Mutating a three-helix minibinder on the serine face of an acyl carrier protein

In acyl carrier proteins, a conserved serine at the head of a helix carries the phosphopantetheine arm, and here that serine lies within the binding site. The target is an acyl carrier protein from Flavobacteriaceae, possibly one domain of it.

Target sequence: MDYIKKTIKDFFYEFIEDIELGDEEDYFESGIVNSLFAMQLVLFIEKTFKLQLTGEDLDIKKMNTINAVVELVNKKLEKVGQE

Starting minibinder: NVISEEELEELRRRVRYKGEALAKNFGIKDPLEIAKFILRYAVLALAQELGIDDMEEAEEFAKEFTKNAKTKEEAEKSLKRAFEIFREAIEELQ

Here is the predicted structure of the unmutated complex.
């Protein structure tokens, strides 16, 4: 498991103890998490990876699974490197 | 440790912009509910800036600031109050 994915999964399991999530499982549809979790996730990503998420990044469909969040972070980090 | 007025205003704008964007992505269209959503996001962001690492504690602050807002105007006043509290808290860390 790569560093980014492990970091994101560790965050999820701190919040939703004792619940196993598949990497492609939509955690908003399941009702396991809510809008407050989405807010905390955005703040966590920005702080942990030293990124800024803009309006186009704040799409729930881009953050509704663990793999989706990993992809978002990877894309943002790639753009920082192109700066 | 002191935040400038320009930095505070920029933080206020970023929080409002990101909170509004998230609210729309959750399909929230009621102006009162949008204002409350922004307020919750702002409180969480401010808690993070103050070093509050306990997500449950930060969420309780967010719920407390929104629980009595019955109008958009009340939610906006609570948002201004949250930023005033943040400024006071930062000054005490001096």
């Amino acid at each position: 498991m790569d560093y980014i994915k492990k970091t994101i999964k560790d965050f999820f399991y701190e919040f939703i103890e004792d619940i196993e999530l598949g990497d492609e499982e939509d955690y908003f549809e399941s009702g396991i998490v809510n809008s407050l979790f989405a807010m905390q996730l955005v703040l966590f990503i920005e702080k942990t990876f030293k990124l800024q998420l803009t309006g186009e990044d704040l799409d729930i469909k881009k953050m509704n699974t663990i793999n989706a969040v990993v992809e978002l972070v990877n894309k943002k980090l790639e753009k920082v490197g192109q700066e | 440790n002191v935040i400038s007025e320009e930095e505070l205003e920029e933080l206020r704008r970023r929080v409002r912009y990101k909170g509004e964007a998230l609210a729309k992505n959750f399909g929230i269209k009621d102006p009162l509910e949008i204002a409350k959503f922004i307020l919750r996001y702002a409180v969480l962001a401010l808690a993070q800036e103050l070093g509050i690492d306990d997500m449950e504690e930060a969420e309780e602050f967010a719920k407390e600031f929104t629980k009595n807002a019955k109008t958009k105007e009340e939610a906006e006043k609570s948002l201004k109050r949250a930023f005033e509290i943040f400024r006071e808290a930062i000054e005490e860390l001096q």

The serine is S35. Around it the target offers a mostly greasy surface (F28, L36, A38, M39, V42, L43, L58, I60) with polar and charged groups at its edges (Q40, E46, K47, D59). The binder's helix 1 lies along L58 to I60, with F26 reaching S35. Helix 2 covers M39 and L43, and helix 3 approaches F15 and Q40. Each effect reported below rests on how a structure prediction model scores the interface; the structures are computed too, and nothing is measured. Each mutant is compared with the current lead, at first the starting design.

1. The first mutant carries K18T/Q48F/K63I. On helix 1, binder K18 forms a salt bridge with the target's E46 and touches L58. On helix 2, Q48 hydrogen-bonds to the backbone of L43 and lies against L43 and K47. K63, on helix 3, has no steady contact. By the model, the mutant is about as likely to bind as the start, which stays the lead. T18 keeps only L58, F48 keeps L43, and I63 reaches L36. Binder R14 now pairs with E46, which may compensate for the charge lost at position 18.

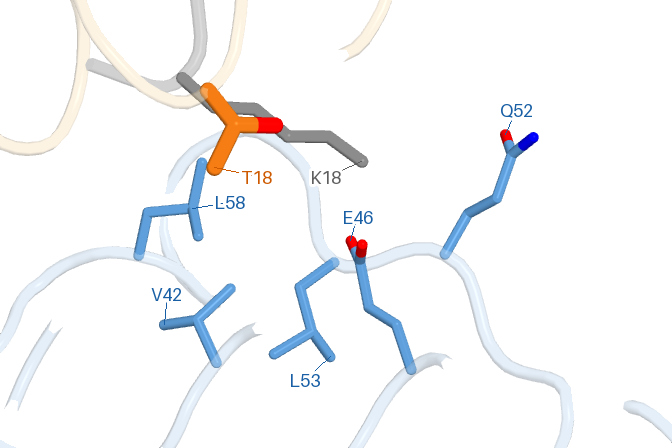
Close-up of K18T, with the old side chain gray, the new one orange and the target's V42, E46, Q52, L53 and L58 blue. In every panel, a dashed line is a polar contact in that particular model; the text goes by what most predictions agree on, which may be fewer bonds.

2. The next mutant is Y41F/M55P/T66V. Y41, on helix 2, covers the target's M39 and L43. M55, early in helix 3, sits against F11, F15 and Q40, and its backbone hydrogen-bonds to Q40. T66 touches nothing steadily. The model sees no real change in the likelihood of binding, and the lead stands. F41 keeps both contacts of Y41, while P55 keeps F15 and the backbone bond. Proline is probably tolerated here because it falls near the start of a helix.

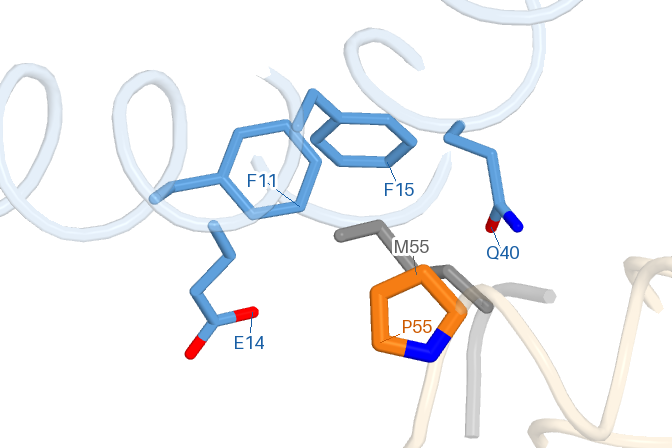
Close-up of M55P beside the target's F11, E14, F15 and Q40.

3. F37Y/Q48M alters two helix 2 positions. F37 rests on the target's S35 and M39; Q48 has the L43 and K47 contacts described above. Modelled binding is again about as likely as before, so neither mutation is carried forward. Y37 adds a hydrogen bond to the backbone of S35, and M48 loses the one to L43. This exchange of one polar contact for another may explain the balance, although M55 also loses F15 and its bond to Q40.

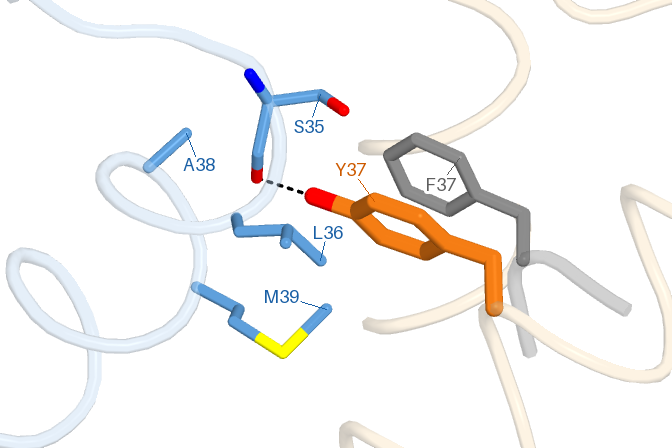
Close-up of F37Y beside the target's S35, L36, A38 and M39.

4. In N25A/E59I, helix 1 residue N25 starts with hydrogen bonds to the backbone of the target's L58 and I60 and contacts with D59 and I60. E59, on helix 3, lies against L36. The mutant is neither more nor less likely to bind, by the model, and the lead is unchanged. A25 retains only I60, while I59 turns to F15. The new greasy contact may offset the lost hydrogen bonds, but the pair is not separated.

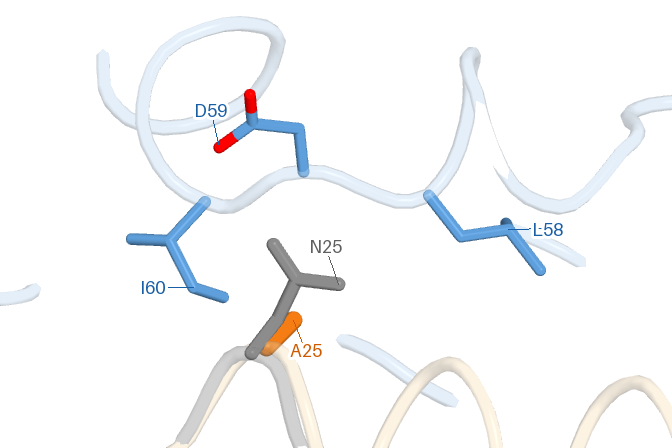
Close-up of N25A beside the target's L58, D59 and I60.

5. N25Q/L44Y returns to position 25 and adds helix 2 residue L44, which touches the target's M39 and Q40. This mutant is more likely to bind, by the model, and becomes the current lead with both mutations. Q25 reaches L58, D59 and I60 and keeps a hydrogen bond to the backbone of I60; Y44 holds the same two residues as L44. The longer amide plausibly combines reach with polarity, though the gain belongs to the pair.

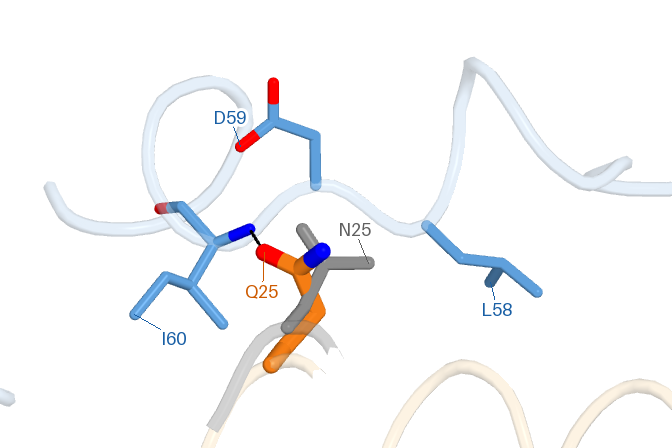
Close-up of N25Q beside the target's L58, D59 and I60.

6. K18E/L22M/Q25K changes three neighbours on helix 1. K18 pairs with the target's E46, L22 fills the space between M39, V42 and L58, and Q25 holds L58 to I60. The mutant is far less likely to bind, by the model, and is dropped. The prediction no longer places the binder reliably, so there are no new contacts to read. Glutamate at 18 would set negative charge against E46, a likely contributor, but the three mutations are not tested apart.

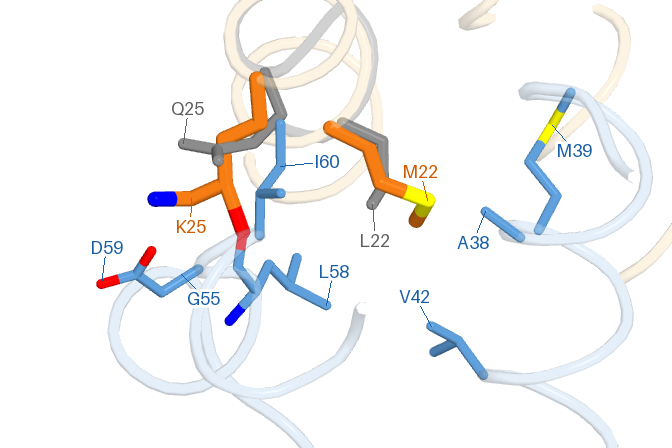
Close-up of L22M and Q25K beside the target's A38, M39, V42, G55, L58, D59 and I60.

7. R14N/Y44F pairs a peripheral helix 1 residue, R14, which only grazes the target's Q52, with Y44, which covers M39 and Q40. The model rates binding about as likely as for the lead, which remains in place. N14 still grazes Q52, and F44 adds L36 to its contacts, while R40 loses L36 and D53 its salt bridge with K47. The ring at 44 apparently does not need its hydroxyl.

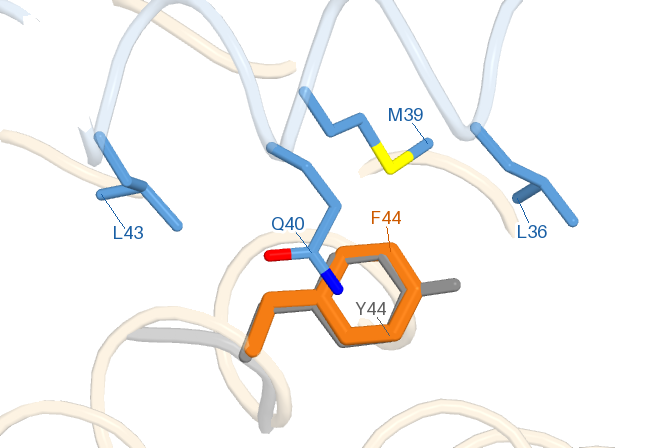
Close-up of Y44F beside the target's L36, M39, Q40 and L43.

8. Y17R/L22I/E59W spans helices 1 and 3. Y17 hydrogen-bonds to the backbone of the target's G55 and rests on it, L22 fills the M39, V42 and L58 pocket, and E59 only brushes L36. By the model this mutant is far less likely to bind, and the lead is kept. The binder again has no dependable position. Arginine lacks the aromatic ring that Y17 lays on G55, which may matter, but the cause cannot be assigned to one mutation.

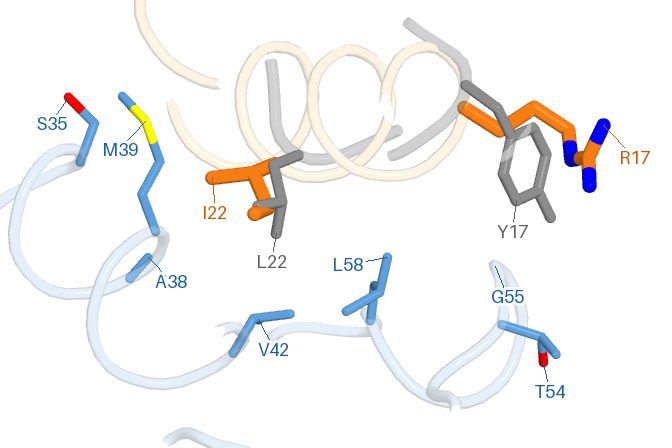
Close-up of L22I and Y17R beside the target's S35, A38, M39, V42, T54, G55 and L58.

9. Y41F/Y44L trims two helix 2 tyrosines, one over the target's M39 and L43, the other over M39 and Q40. The mutant comes out level with the lead in modelled binding and is not adopted. F41 and L44 keep the contacts of the residues they replace, although D53 loses its salt bridge with K47. Both new side chains are greasy, which probably suffices against M39.

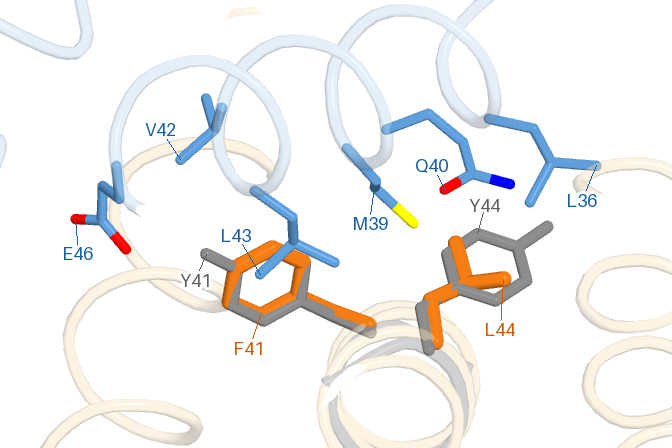
Close-up of Y44L and Y41F beside the target's L36, M39, Q40, V42, L43 and E46.

10. Q25Y/A45F enlarges two side chains: Q25, with its contacts to the target's L58, D59 and I60 and its bond to the backbone of I60, and helix 2 residue A45, which touches L43. By the model, binding becomes far less likely, and the lead is retained. Y25 keeps D59 and I60 but loses L58 and the hydrogen bond, while F45 stays on L43. The lost polar contact may contribute, as may the added bulk at either site.

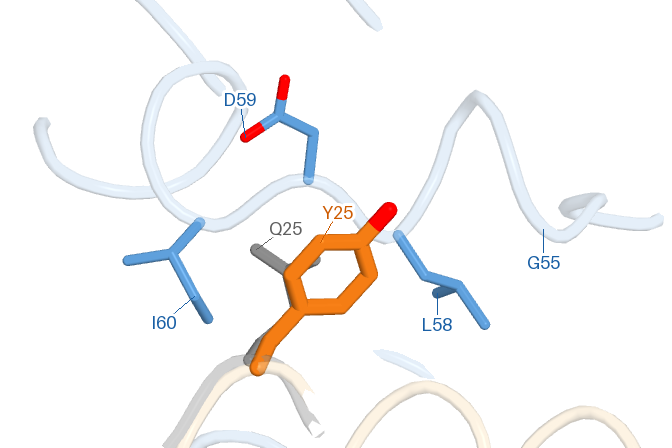
Close-up of Q25Y beside the target's G55, L58, D59 and I60.

11. R14K/E59Y affects two residues with little contact: R14 grazes the target's Q52 and E59 grazes L36. Even so, the mutant is far less likely to bind, by the model, and the lead stays. K14 gains a hydrogen bond to Q52, and Y59 settles on L36. Those contacts look better, not worse, so they do not explain the drop.

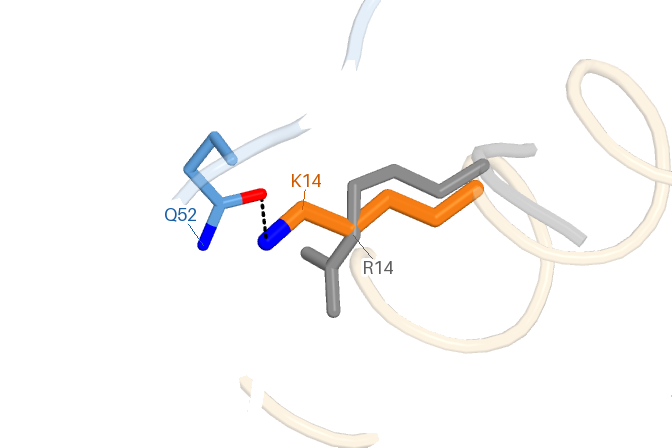
Close-up of R14K beside the target's Q52.

12. Y41F/Q94N joins the familiar change over the target's M39 and L43 to one in the loose tail, where Q94 has no steady contact. The model finds the mutant about equally likely to bind, and the lead does not move. F41 keeps M39 and L43, and N94 remains free. Since position 94 is remote, this is the clearest sign that the hydroxyl of Y41 adds little.

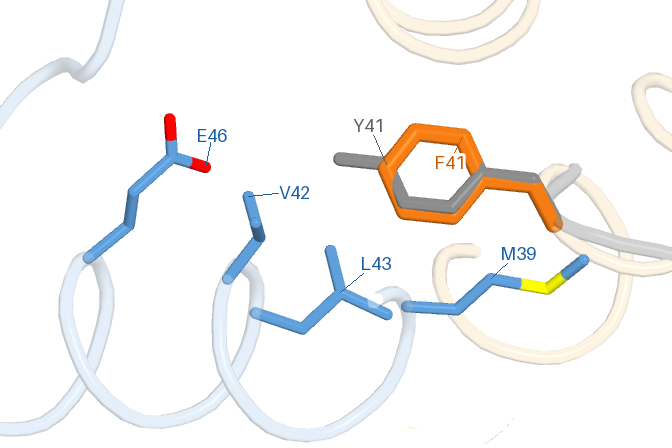
Close-up of Y41F beside the target's M39, V42, L43 and E46.

13. R40P/Y41F/E59A changes R40, which lies over the target's L36 and M39 from helix 2, along with Y41 on M39 and L43 and E59 at the edge of L36. The mutant is far less likely to bind, by the model, and is discarded. No trustworthy placement of the binder results. Proline within a helix tends to break it, a likely reason here, though E59A is not excluded.

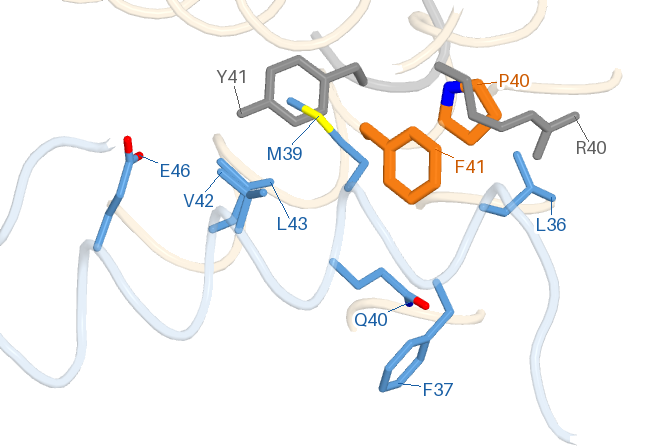
Close-up of Y41F and R40P beside the target's L36, F37, M39, Q40, V42, L43 and E46.

14. A45K/M55H pairs A45, resting on the target's L43, with M55, resting on F11, F15 and Q40. By the model the mutant is more likely to bind, and both mutations enter the current lead beside Q25 and Y44. K45 still touches L43. H55 keeps F15 and gains a hydrogen bond to the backbone of E14. That polar contact is a plausible source of the gain, but K45 may share in it.

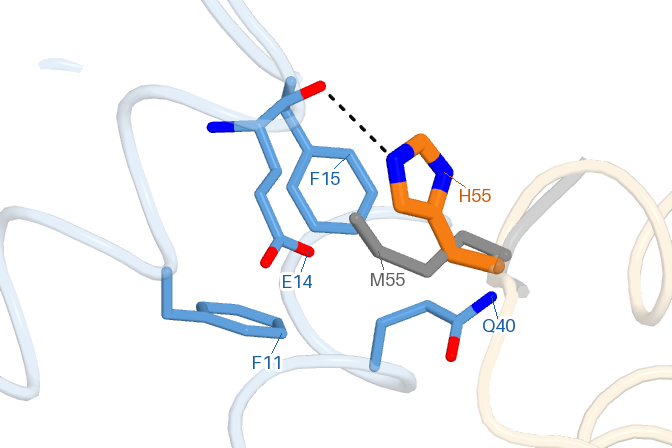
Close-up of M55H beside the target's F11, E14, F15 and Q40.

15. A89L/E91N lies on helix 4, where neither residue has a steady contact with the target. The likelihood of binding is essentially unchanged, by the model, and the lead is kept. L89 and N91 also touch nothing, which fits positions away from the interface.

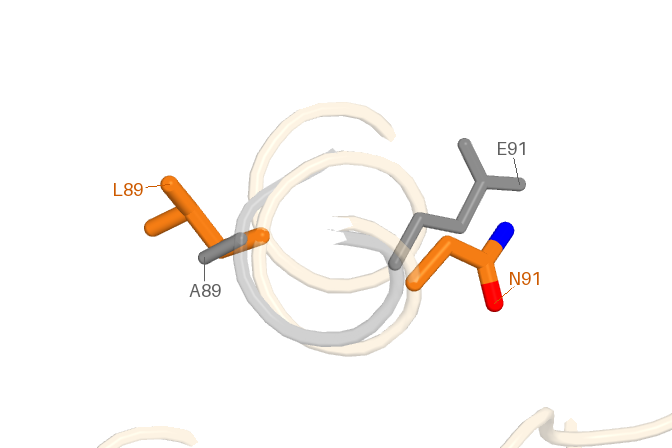
Close-up of A89L and E91N, with no target residue close enough to be drawn.

16. Q25Y/F26W/Y44W places three large rings. Q25 holds the target's L58, D59 and I60; F26 sits among F28, S35, A38 and I60; Y44 covers M39 and Q40. The mutant is far less likely to bind, by the model, and the lead remains. Y25 and W26 both lose I60, Y25 with its hydrogen bond, although W26 gains N34 and W44 gains L43. Excess bulk near I60 is a possible reason.

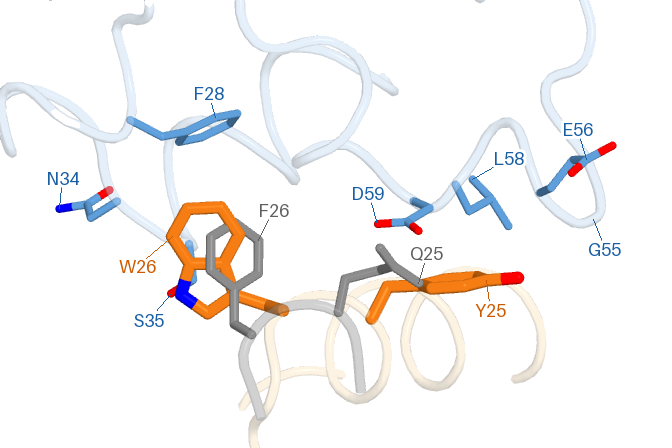
Close-up of F26W and Q25Y beside the target's F28, N34, S35, G55, E56, L58 and D59.

17. R40T/Y41F/A58R revisits R40, on the target's L36 and M39, and Y41, on M39 and L43, and adds helix 3 residue A58, which grazes Q40. This mutant is more likely to bind, by the model, and all three mutations join the current lead. T40 keeps M39 only, F41 keeps both its contacts, and R58 hydrogen-bonds to Q40, which H55 now also touches. The new polar contact at Q40 may help, but R40T is not separated from A58R.

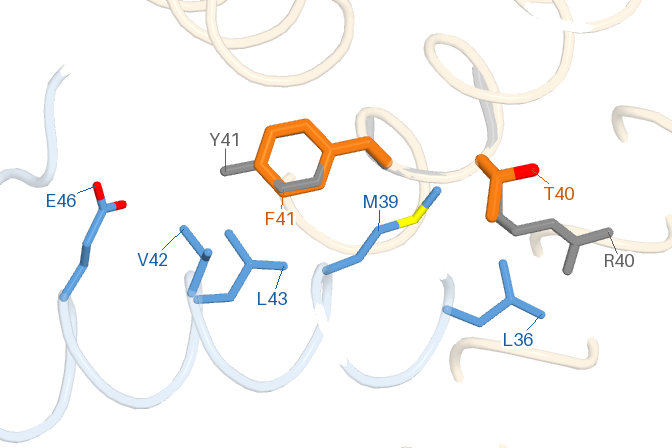
Close-up of Y41F and R40T beside the target's L36, M39, V42, L43 and E46.

18. F41W/Y44M/E59M alters F41 on the target's M39 and L43, Y44 on M39 and Q40, and E59 at the edge of Q40. By the model, the mutant is far less likely to bind, and the lead holds. W41 adds V42 and M59 gains L36, but M44 loses M39, and L22 gives up V42 and L58. Tryptophan's extra size may be what displaces L22, though the other two mutations could also contribute.

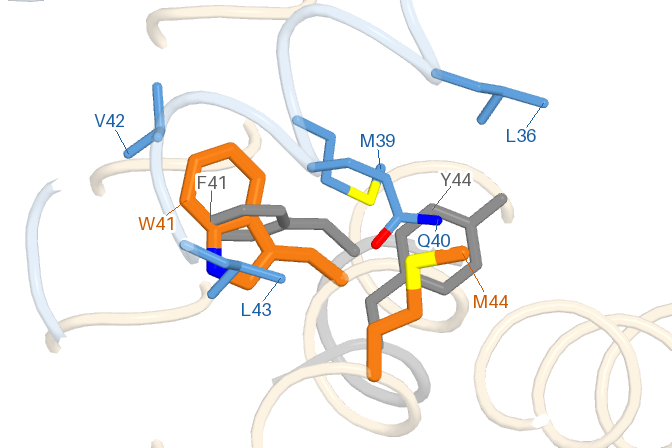
Close-up of F41W and Y44M beside the target's L36, M39, Q40, V42 and L43.

19. K18R/Q25L/F26L acts on helix 1. K18 pairs with the target's E46 and also touches Q52 and L58; Q25 holds L58 and D59 and bonds to the backbone of I60; F26 sits among F28, S35, A38 and I60. The mutant is far less likely to bind, by the model, and the lead is not replaced. R18 keeps only the salt bridge, L25 loses the hydrogen bond, and L26 loses I60. Leucine has no polar group to replace glutamine's, a plausible part of the loss.

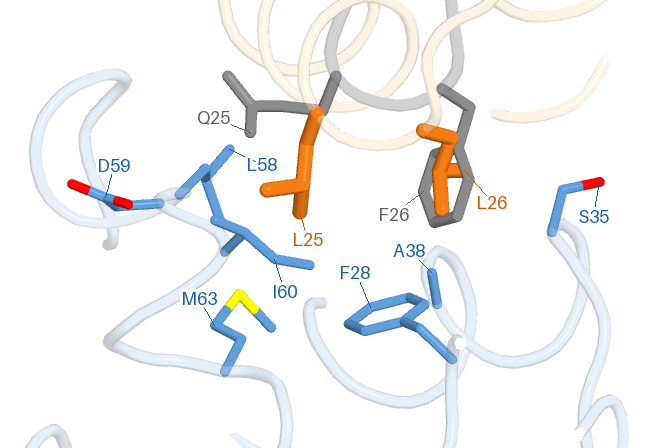
Close-up of F26L and Q25L beside the target's F28, S35, A38, L58, D59, I60 and M63.

The best design overall is therefore the mutant of paragraph 17. It differs from the start by N25Q, R40T, Y41F, L44Y, A45K, M55H and A58R, and is far more likely to bind than the start, by the model.

Best design: NVISEEELEELRRRVRYKGEALAKQFGIKDPLEIAKFILTFAVYKLAQELGIDDHEEREEFAKEFTKNAKTKEEAEKSLKRAFEIFREAIEELQ

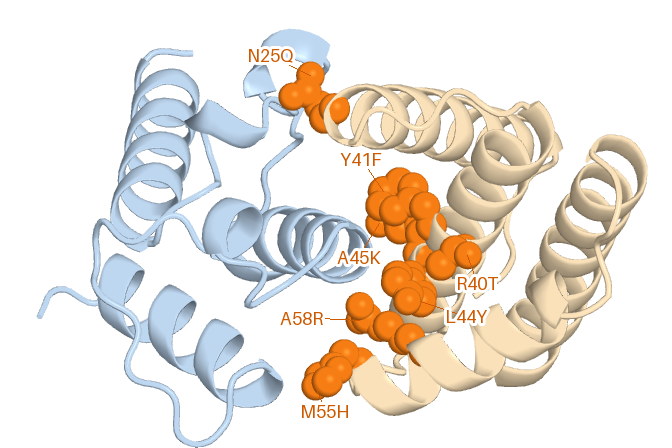
The whole final complex, with the target pale blue, the binder pale orange and the side chains that differ from the start shown as orange spheres.

What the predictions favor against this target is a greasy core with well-placed polar contacts around it. On helix 1, L22 fills the space by M39, V42 and L58, and F26 sits by S35 and I60; every mutant that changes either one fares far worse, always in company with other mutations. Position 25 appears to want a side chain that is polar and long enough to reach the backbone of I60. Glutamine is in the best design, alanine is tolerated beside E59I, and tyrosine, lysine and leucine appear only in mutants that fail. At 18, a positive charge suits E46; threonine is tolerated when R14 can take over, while glutamate is a poor prospect.

On helix 2, position 41 needs a ring over M39 and L43, and phenylalanine serves as well as tyrosine. Position 44 accepts tyrosine, phenylalanine or leucine. Tryptophan at either position occurs only in failed mutants, so extra bulk is a risk, not a proven fault. Threonine is accepted at 40, whereas proline there is best avoided. Position 48 tolerates glutamine, phenylalanine or methionine.

On helix 3, polar side chains suit the edge around E14 and Q40: H55 and R58 both arrive in mutants that improve, though each has partners that may share the credit. Position 59 is less clear, since most of its replacements sit in failed mutants, and leaving glutamate there is the cautious choice. Changes far from the target, as on helix 4, offer little to gain.